# Reshaping a nanobody against a KaiB domain-containing protein

The target is a bacterial KaiB domain-containing protein.

Target sequence: MENVESYEPVQALASNDHWEFKLYVAGHTDRSIKAFENLKKVCEEYLREQYNIEVIDLLENPQIAKQDQIIALPTLVRKLPTPFKKIIGDLSNKEKILVGLEIHKVYTNQGGDQL

Starting nanobody, numbered sequentially along its chain: QVQLQESGGGLVQAGGSLRLSCTTSGFTSRFGTMSWFRQAPGEEREFVGAIELITGSTDYADSVKGRFTISRDNAKNTFYLQMNSLKTEDTAVYYCARSKVFGRPRPPDVWGQGTQVTVSS

Computed backbone of the complex, before any changes:
């Protein structure tokens, strides 16, 4: 519990530009690899190492599909910033990703769009 | 269960080379990152380098860039750390580790037991 206070948003860290993604896939397919590479490219270009991506392979943990309500693959879920956003597909359309995840939303150094 | 076993550690003279191996078993996920860490006595565990399992892309700590190389042999389920131009400050227990997370932070979820590397002057 004490470690939670070191993670609590302090006002100096209120910039909160850390992004968390889960990418749900079914095995090592061309479509799954494409989705991962497309997500990684966007994250490296726009989020400047302020992100992480957890890849969840539903062939290894099939019960997670029901628990997390994943009905199609690949599926991307943005966990941070809140609220959660979900995109289905191989993420081949960069503009759709940026709009859907609100990555290229108007962030003029004010942080005006709270997530 | 996923298991990682390091081997290849030992005593080596400064300026020398050593290759560590990390044999994996029970891997069921084909996504993730395999990393090498090291820990000198009395110090925190330090990131050395990593390889992404999907792409084969590598990255290294600044302290080892140009001297250490990570590679893999998928047929043998083995990852290697080739260490060249060794220095006495490279003396540590070396660990291999697996993470399901890419980016930062990328905390490991499985660790090996470690292998000692000692670099003498």
């Amino acid at each position: 519990m004490e470690n939670v206070e070191s993670y609590e948003p302090v006002q100096a860290l209120a910039s909160n530009d850390h992004w968390e993604f889960k990418l749900y896939v079914a095995g090592h397919t061309d479509r799954s690899i494409k989705a991962f590479e497309n997500l990684k490219k966007v994250c490296e270009e726009y989020l400047r190492e302020q992100y992480n991506i957890e890849v969840i392979d539903l062939l290894e943990n099939p019960q997670i599909a029901k628990q997390d309500q994943i009905i199609a693959l690949p599926t991307l879920v943005r966990k941070l910033p809140t609220p959660f956003k979900k995109i289905i597909g191989d993420l081949s359309n960069k503009e759709k990703i940026l709009v859907g995840l609100e990555i290229h939303k108007v962030y003029t150094n004010q942080g005006g769009d709270q997530l | 269960q996923v298991q990682l076993q390091e081997s290849g550690g030992g005593l080596v003279q400064a300026g020398g080379s050593l290759r560590l191996s990390c044999t994996t078993s029970g891997f069921t996920s084909r996504f993730g990152t395999m990393s090498w860490f090291r820990q000198a006595p009395g110090e925190e565990r330090e990131f050395v380098g990593a390889i992404e399992l999907i792409t084969g892309s590598t990255d290294y700590a600044d302290s080892v860039k140009g001297r250490f190389t990570i590679s893999r042999d998928n047929a043998k389920n083995t990852f290697y750390l080739q260490m060249n131009s060794l220095k006495t400050e490279d003396t540590a227990v070396y660990y291999c580790a697996r993470s399901k997370v890419f980016g930062r932070p990328r905390p490991p979820d499985v660790w090996g037991q470690g292998t000692q590397v000692t670099v003498s002057s």

Every binding outcome here is computed from predicted structures, and nothing has been measured.

## Step 1: T28N

With T28N in the binder's CDR1 loop, binding would probably stay about the same. Thr28 rests against target Glu60 and hydrogen-bonds to it, whereas Asn28 makes a backbone hydrogen bond with target His28. One polar link to a target loop seems to stand in for another, and the starting design is kept.

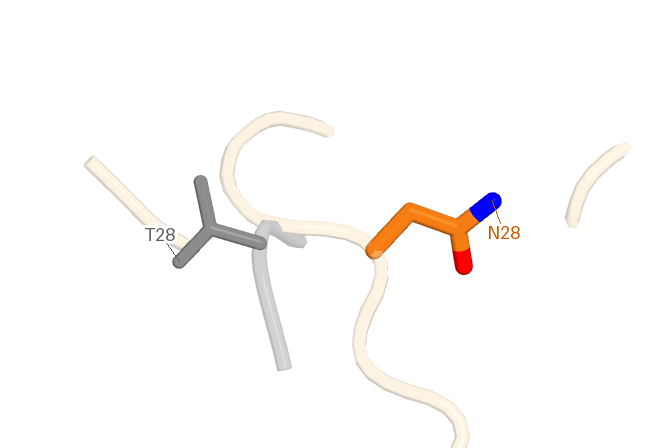
T28N, with the old side chain in gray laid onto the new pose and the new one in orange; target residues, blue in close-ups, are too distant to appear here. Each close-up shows one of several predicted models, with close polar atoms joined by dashes; the description keeps to bonds found in a majority of the models.

## Step 2: S29L+I54L

The predicted verdict on S29L+I54L is essentially unchanged binding. In CDR1, Ser29 only grazes target Glu60, and Leu29 finds no lasting partner. In CDR2, Ile54 lies against target His28 and Ile33, while Leu54 meets Phe36 on the target helix. This looks like an even trade of packing, and neither replacement is retained.

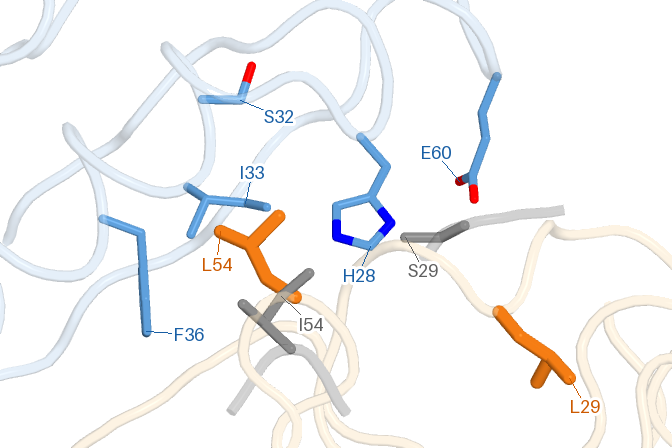
S29L+I54L with target His28, Ile33, Phe36 and Glu60.

## Step 3: F102Y+P107G

The F102Y+P107G variant is expected to bind about as well as the best design so far. In CDR3, Phe102 contacts target Phe36, Lys40 and Tyr51. Tyr102 keeps Phe36 but otherwise leans on the strand residues Ile53 and Val55, preserving the main-chain hydrogen bond to Ile53. Binder position 107 has no stable target contact with either residue. Both rings appear to suit this pocket, and the starting design stays.

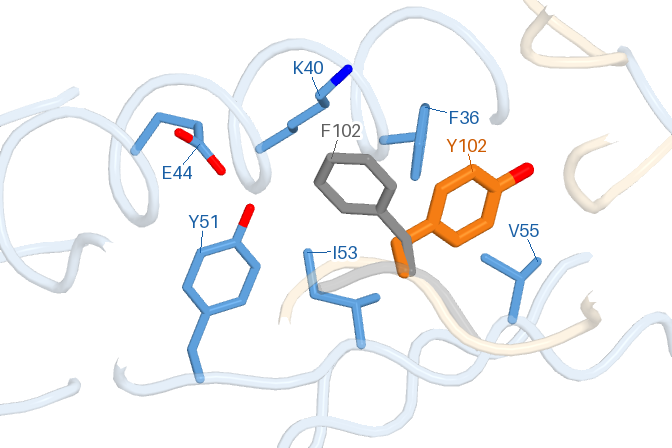
F102Y with target Phe36, Lys40, Tyr51, Ile53 and Val55.

## Step 4: G103Q

Introducing G103Q loosens the binder's predicted grip. Gly103 only brushes target Tyr51 and Asn52, but its CDR3 neighbors on both sides bond to that strand's backbone. With Gln103, the binder cannot be placed reliably on the target. The loop may need glycine's small size or unusual backbone freedom, and Gly103 stays.

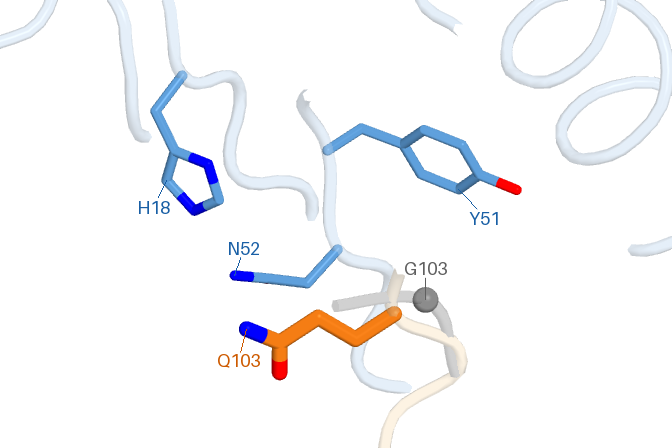
G103Q with target His18, Tyr51 and Asn52.

## Step 5: G103M

For G103M, the computed verdict is an impaired binder. Glycine's light touch on target Tyr51 and Asn52 again gives way to an uncertain binding arrangement. Nonpolar methionine fares like polar glutamine, which suggests a problem of space or loop shape more than polarity. The replacement is dropped.

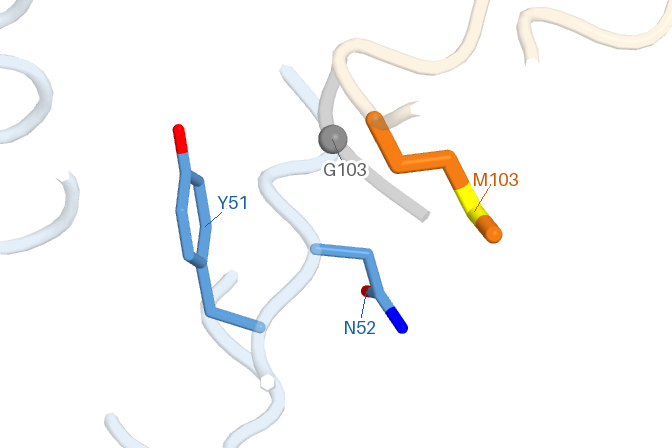
G103M with target Tyr51 and Asn52.

## Step 6: R30K

Calculations indicate that R30K is roughly neutral toward complex formation. In CDR1, Arg30 and Lys30 both lie against target His28. Each offers a long, positively charged side chain, so they plausibly do the same job beside this loop. Arg30 remains.

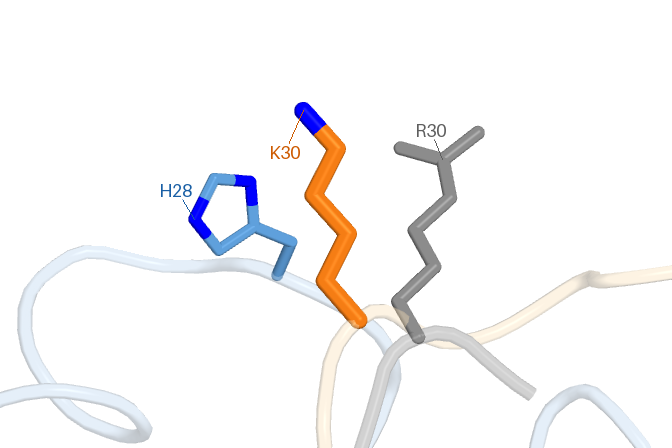
R30K with target His28.

## Step 7: R30Y+G103A

If R30Y+G103A were made, binding is predicted to suffer. Beforehand, binder Arg30 contacts target His28 and Gly103 skims the target strand. Afterward, the model is too uncertain to assign contacts. The result fits the earlier losses at position 103, though the aromatic ring at position 30 could contribute. Neither is kept.

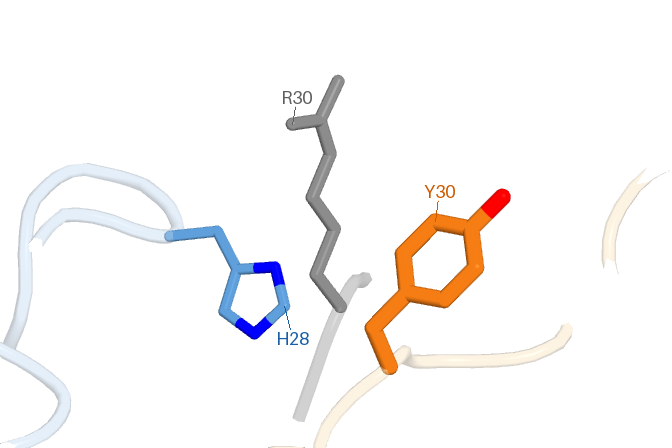
R30Y with target His28.

## Step 8: E52D+F102L

The modelled verdict on E52D+F102L is little change in binding. Asp52 in CDR2 keeps the salt bridge that Glu52 makes with target Lys40 and also touches target Phe36. Leu102 holds on to Phe36 and the main-chain bond with target Ile53, but gives up packing against Lys40 and Tyr51.

Elsewhere, binder Ser57 gains a hydrogen bond to Lys40, while binder Lys100 loses its main-chain bond to target Val55. Gains and losses may cancel, and the pair is not carried forward.

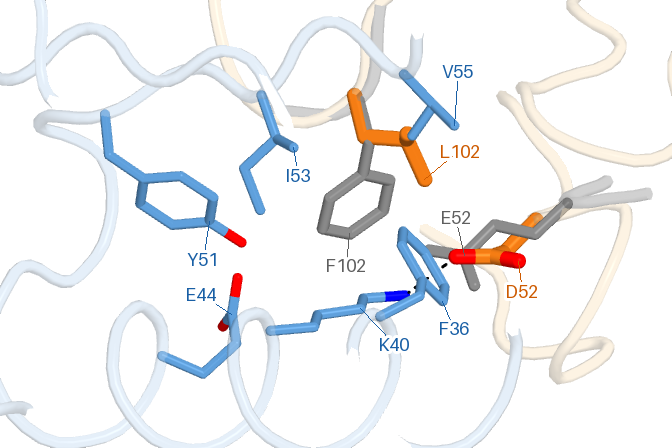
E52D+F102L with target Phe36, Lys40, Tyr51 and Ile53.

## Step 9: F102Y+R104V

The F102Y+R104V variant is expected to bind more tightly, and it becomes the best design so far. Tyr102 sits against target Phe36 and Val55, where Phe102 touched Phe36, Lys40 and Tyr51. Positions 102 and 104 keep their main-chain bonds to target Ile53 and Tyr51, and Val104 adds a backbone hydrogen bond to target His18. Binder Ser29 now touches and hydrogen-bonds to target Asp57.

Valine favors an extended backbone, which may suit pairing with the target strand. The neutral result with Tyr102 in step 3 hints at a role for Val104, but neither replacement is tested alone.

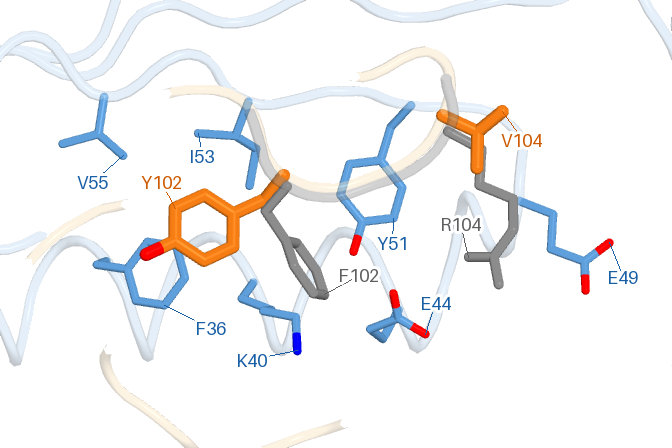
F102Y+R104V with target Phe36, Glu49, Tyr51, Ile53 and Val55.

## Step 10: I54L

Grafting I54L onto the best design so far leaves its predicted grip much the same. In this background binder Ile54 has no steady partner, while Leu54 reaches target Phe36. A salt bridge also appears between binder Lys100 and target Glu54. The added contacts bring no clear benefit, for reasons they do not reveal, and Ile54 stays.

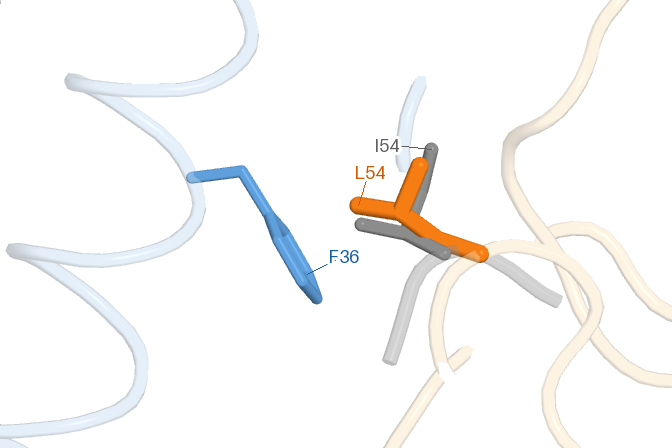
I54L with target Phe36.

## Step 11: T55V+G103A

For T55V+G103A, the prediction is a severely impaired binder. Thr55 in CDR2 only grazes target Phe36, as Gly103 does target Tyr51 and Asn52, yet the variant has no dependable placement. Val55 may share the blame, but every variant lacking Gly103 shows the same uncertainty, suggesting that even a methyl group there is unwelcome. Both replacements are discarded.

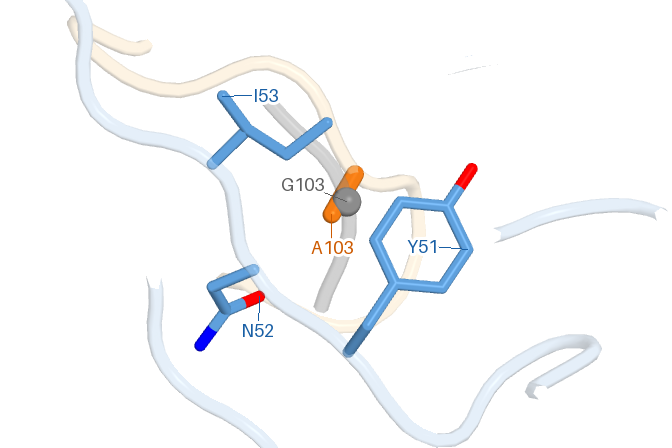
G103A with target Tyr51, Asn52 and Ile53.

## Step 12: E52R+Y102M

Calculations indicate that E52R+Y102M strongly disfavors complex formation. No trustworthy arrangement emerges, so the explanation rests on the old contacts. Arg52 would put a positive charge where Glu52 pairs with target Lys40, and Met102 removes the ring lying on target Phe36 and Val55. Charge repulsion is a plausible cause, although the two effects cannot be separated. Neither is adopted.

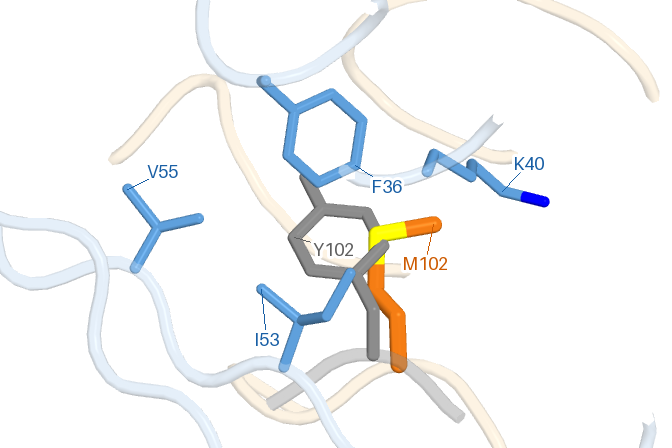
Y102M with target Phe36, Lys40, Ile53 and Val55.

## Step 13: V101T

With V101T, predicted binding improves greatly, giving a new best design so far. Val101 in CDR3 lies against target Asn52 and Glu54. Thr101 keeps only the Asn52 contact, while neighboring Tyr102 gains packing against target Lys40.

Threonine retains valine's branched shape but swaps a methyl for a hydroxyl, which probably suits this polar face of the strand. The gain belongs to this replacement alone, though the modest contact changes do not fully explain its size.

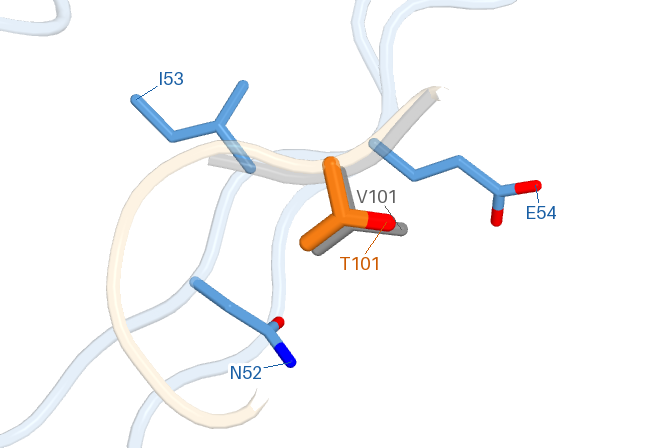
V101T with target Asn52, Ile53 and Glu54.

## Step 14: Y102V+V104T

The Y102V+V104T variant is expected to bind less tightly than the best design so far. Val102 still touches target Phe36 and Lys40, but contacts Ile53 in place of Val55. Thr104 loses the backbone hydrogen bond to target His18. Both positions keep their main-chain pairing, so poorer pocket filling or the missing His18 bond may be responsible. Tyr102 and Val104 stay.

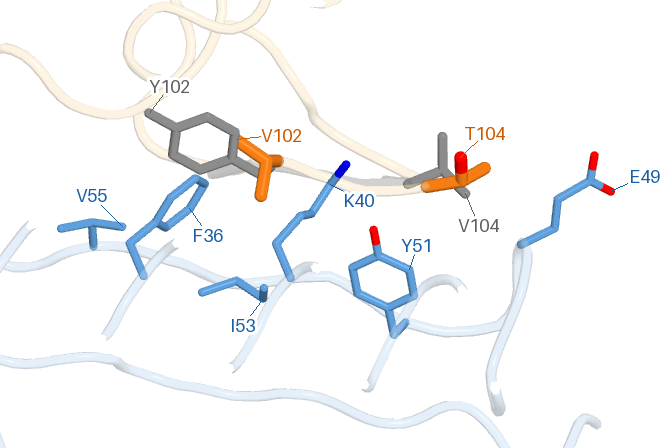
Y102V+V104T with target Phe36, Lys40, Tyr51, Ile53 and Val55.

## Step 15: E52D

The computed verdict on E52D is sharply reduced binding. Asp52 still forms the salt bridge with target Lys40, although binder Arg30 loses a hydrogen bond to target His28. These contacts hardly explain so large a drop. The shorter acid is tolerated alongside Leu102 in step 8, so the reach needed here may depend on the surrounding residues. Glu52 is kept.

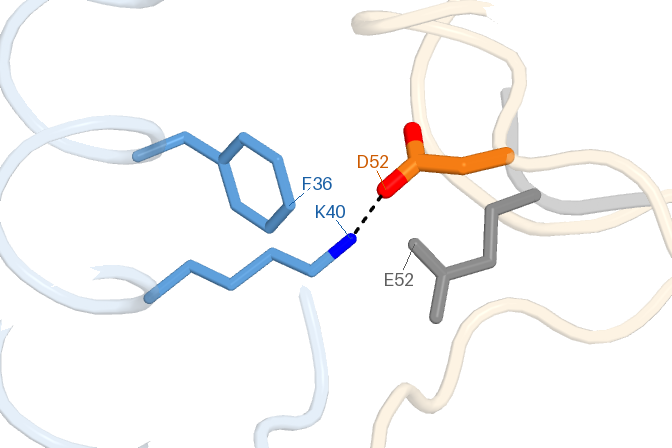
E52D with target Phe36 and Lys40.

## Step 16: R98N+T101V

Adding R98N+T101V loosens the modelled grip. Neutral Asn98 in CDR3 loses the salt bridge from Arg98 to target Glu60, and Val101 again touches target Glu54 as well as Asn52. Binder Tyr102 leaves target Lys40, and hydrogen bonds from binder Arg30 to His28 and from binder Pro105 to Asn52 disappear.

New links from binder Ser29 and Lys100 to Glu60, and from Tyr102 to Asn52, apparently fail to compensate. Undoing step 13 probably contributes, leaving the cost of Asn98 uncertain. The pair is set aside.

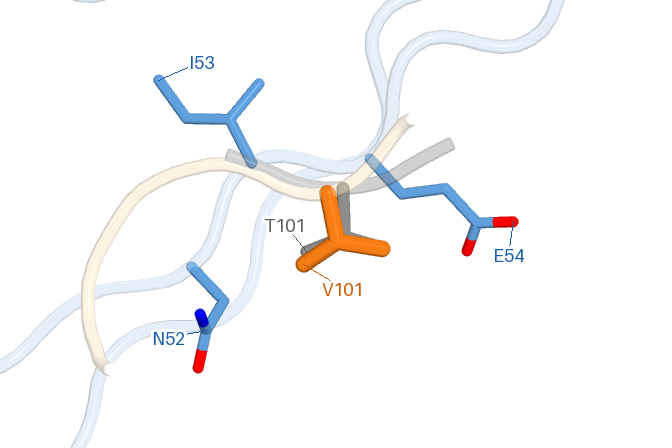
T101V with target Asn52, Ile53 and Glu54.

## Step 17: K100R+P105N

For K100R+P105N, the prediction is an improved binder, and both replacements are carried forward. Arg100 keeps the main-chain bond to target Val55 and adds a salt bridge with target Glu54. Asn105, like Pro105, has a backbone hydrogen bond with target Asn52. Binder Tyr102 gains one to Asn52 too, and Val104 now meets target Glu49, while Arg30 loses its bond to target His28.

Arginine's reach may suit the acidic partner, and removing proline may let CDR3 settle along the strand. Their separate contributions are unknown.

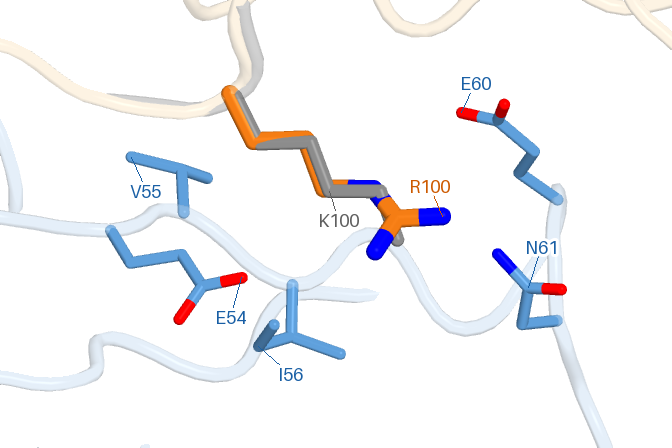
K100R with target Glu54, Val55, Ile56 and Glu60.

## Step 18: Y102F+V104R

Calculations indicate that Y102F+V104R strongly disfavors complex formation. Phe102 retains target Phe36 and Val55 but loses the Lys40 contact and the backbone hydrogen bond with Asn52. Arg104 keeps the contacts with target Glu49 and Tyr51 and adds a backbone bond with Asn52, while binder Ser29 gains one with target Glu60. These mixed changes only partly explain the loss, but it agrees with step 9, which this pair reverses. Tyr102 and Val104 remain.

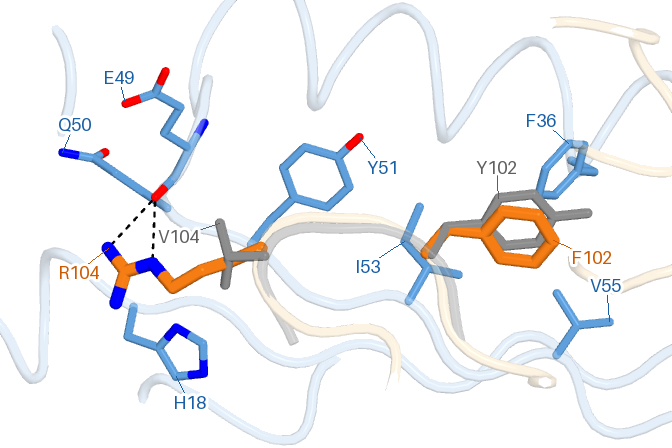
Y102F+V104R with target Phe36, Glu49, Tyr51, Ile53 and Val55.

## What this target wants from a binder

The best design overall comes from step 17 and carries K100R+V101T+F102Y+R104V+P105N. It is predicted to bind far better than the starting nanobody, with a confidently modelled interface.

Final sequence: QVQLQESGGGLVQAGGSLRLSCTTSGFTSRFGTMSWFRQAPGEEREFVGAIELITGSTDYADSVKGRFTISRDNAKNTFYLQMNSLKTEDTAVYYCARSRTYGVNRPPDVWGQGTQVTVSS

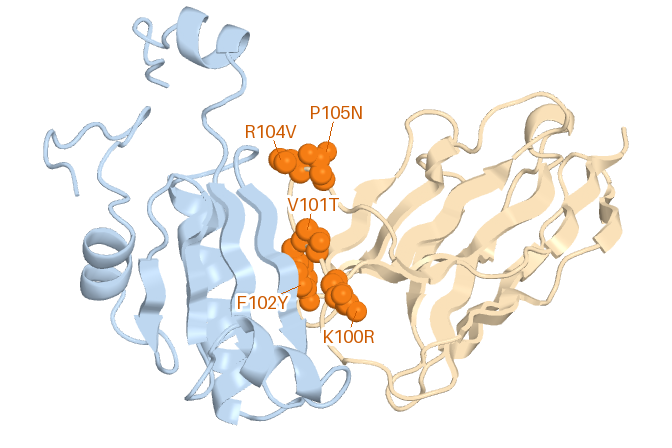
The final complex, with the target pale blue, the binder pale orange and side chains that differ from the start as orange spheres.

The predictions favor a CDR3 that runs along the target strand, with binder positions 100, 102 and 104 pairing through their backbones with target Val55, Ile53 and Tyr51. Small, polar Thr101 beside target Asn52 is the clearest single gain. Aromatic Tyr102, between the target's helix and strand, is favored together with branched Val104. Positively charged Arg100, facing target Glu54, is favored together with Asn105.

Around this core, the models prefer the longer acid, glutamate, at binder position 52 opposite target Lys40. Binder Phe31 covers a largely hydrophobic patch that includes target Val25, Ile33, Phe36 and Val55, though it is never varied. Binder Ser29 and Arg98 add polar links to target Asp57 and Glu60. The replacements tried at binder positions 28, 29 and 54, and lysine at 30, make little predicted difference.

The predictions argue against replacing Gly103, restoring valine at 101 or undoing the Tyr102 and Val104 pair. They also disfavor shortening Glu52 once Thr101, Tyr102 and Val104 are in place and, less certainly, reversing its charge.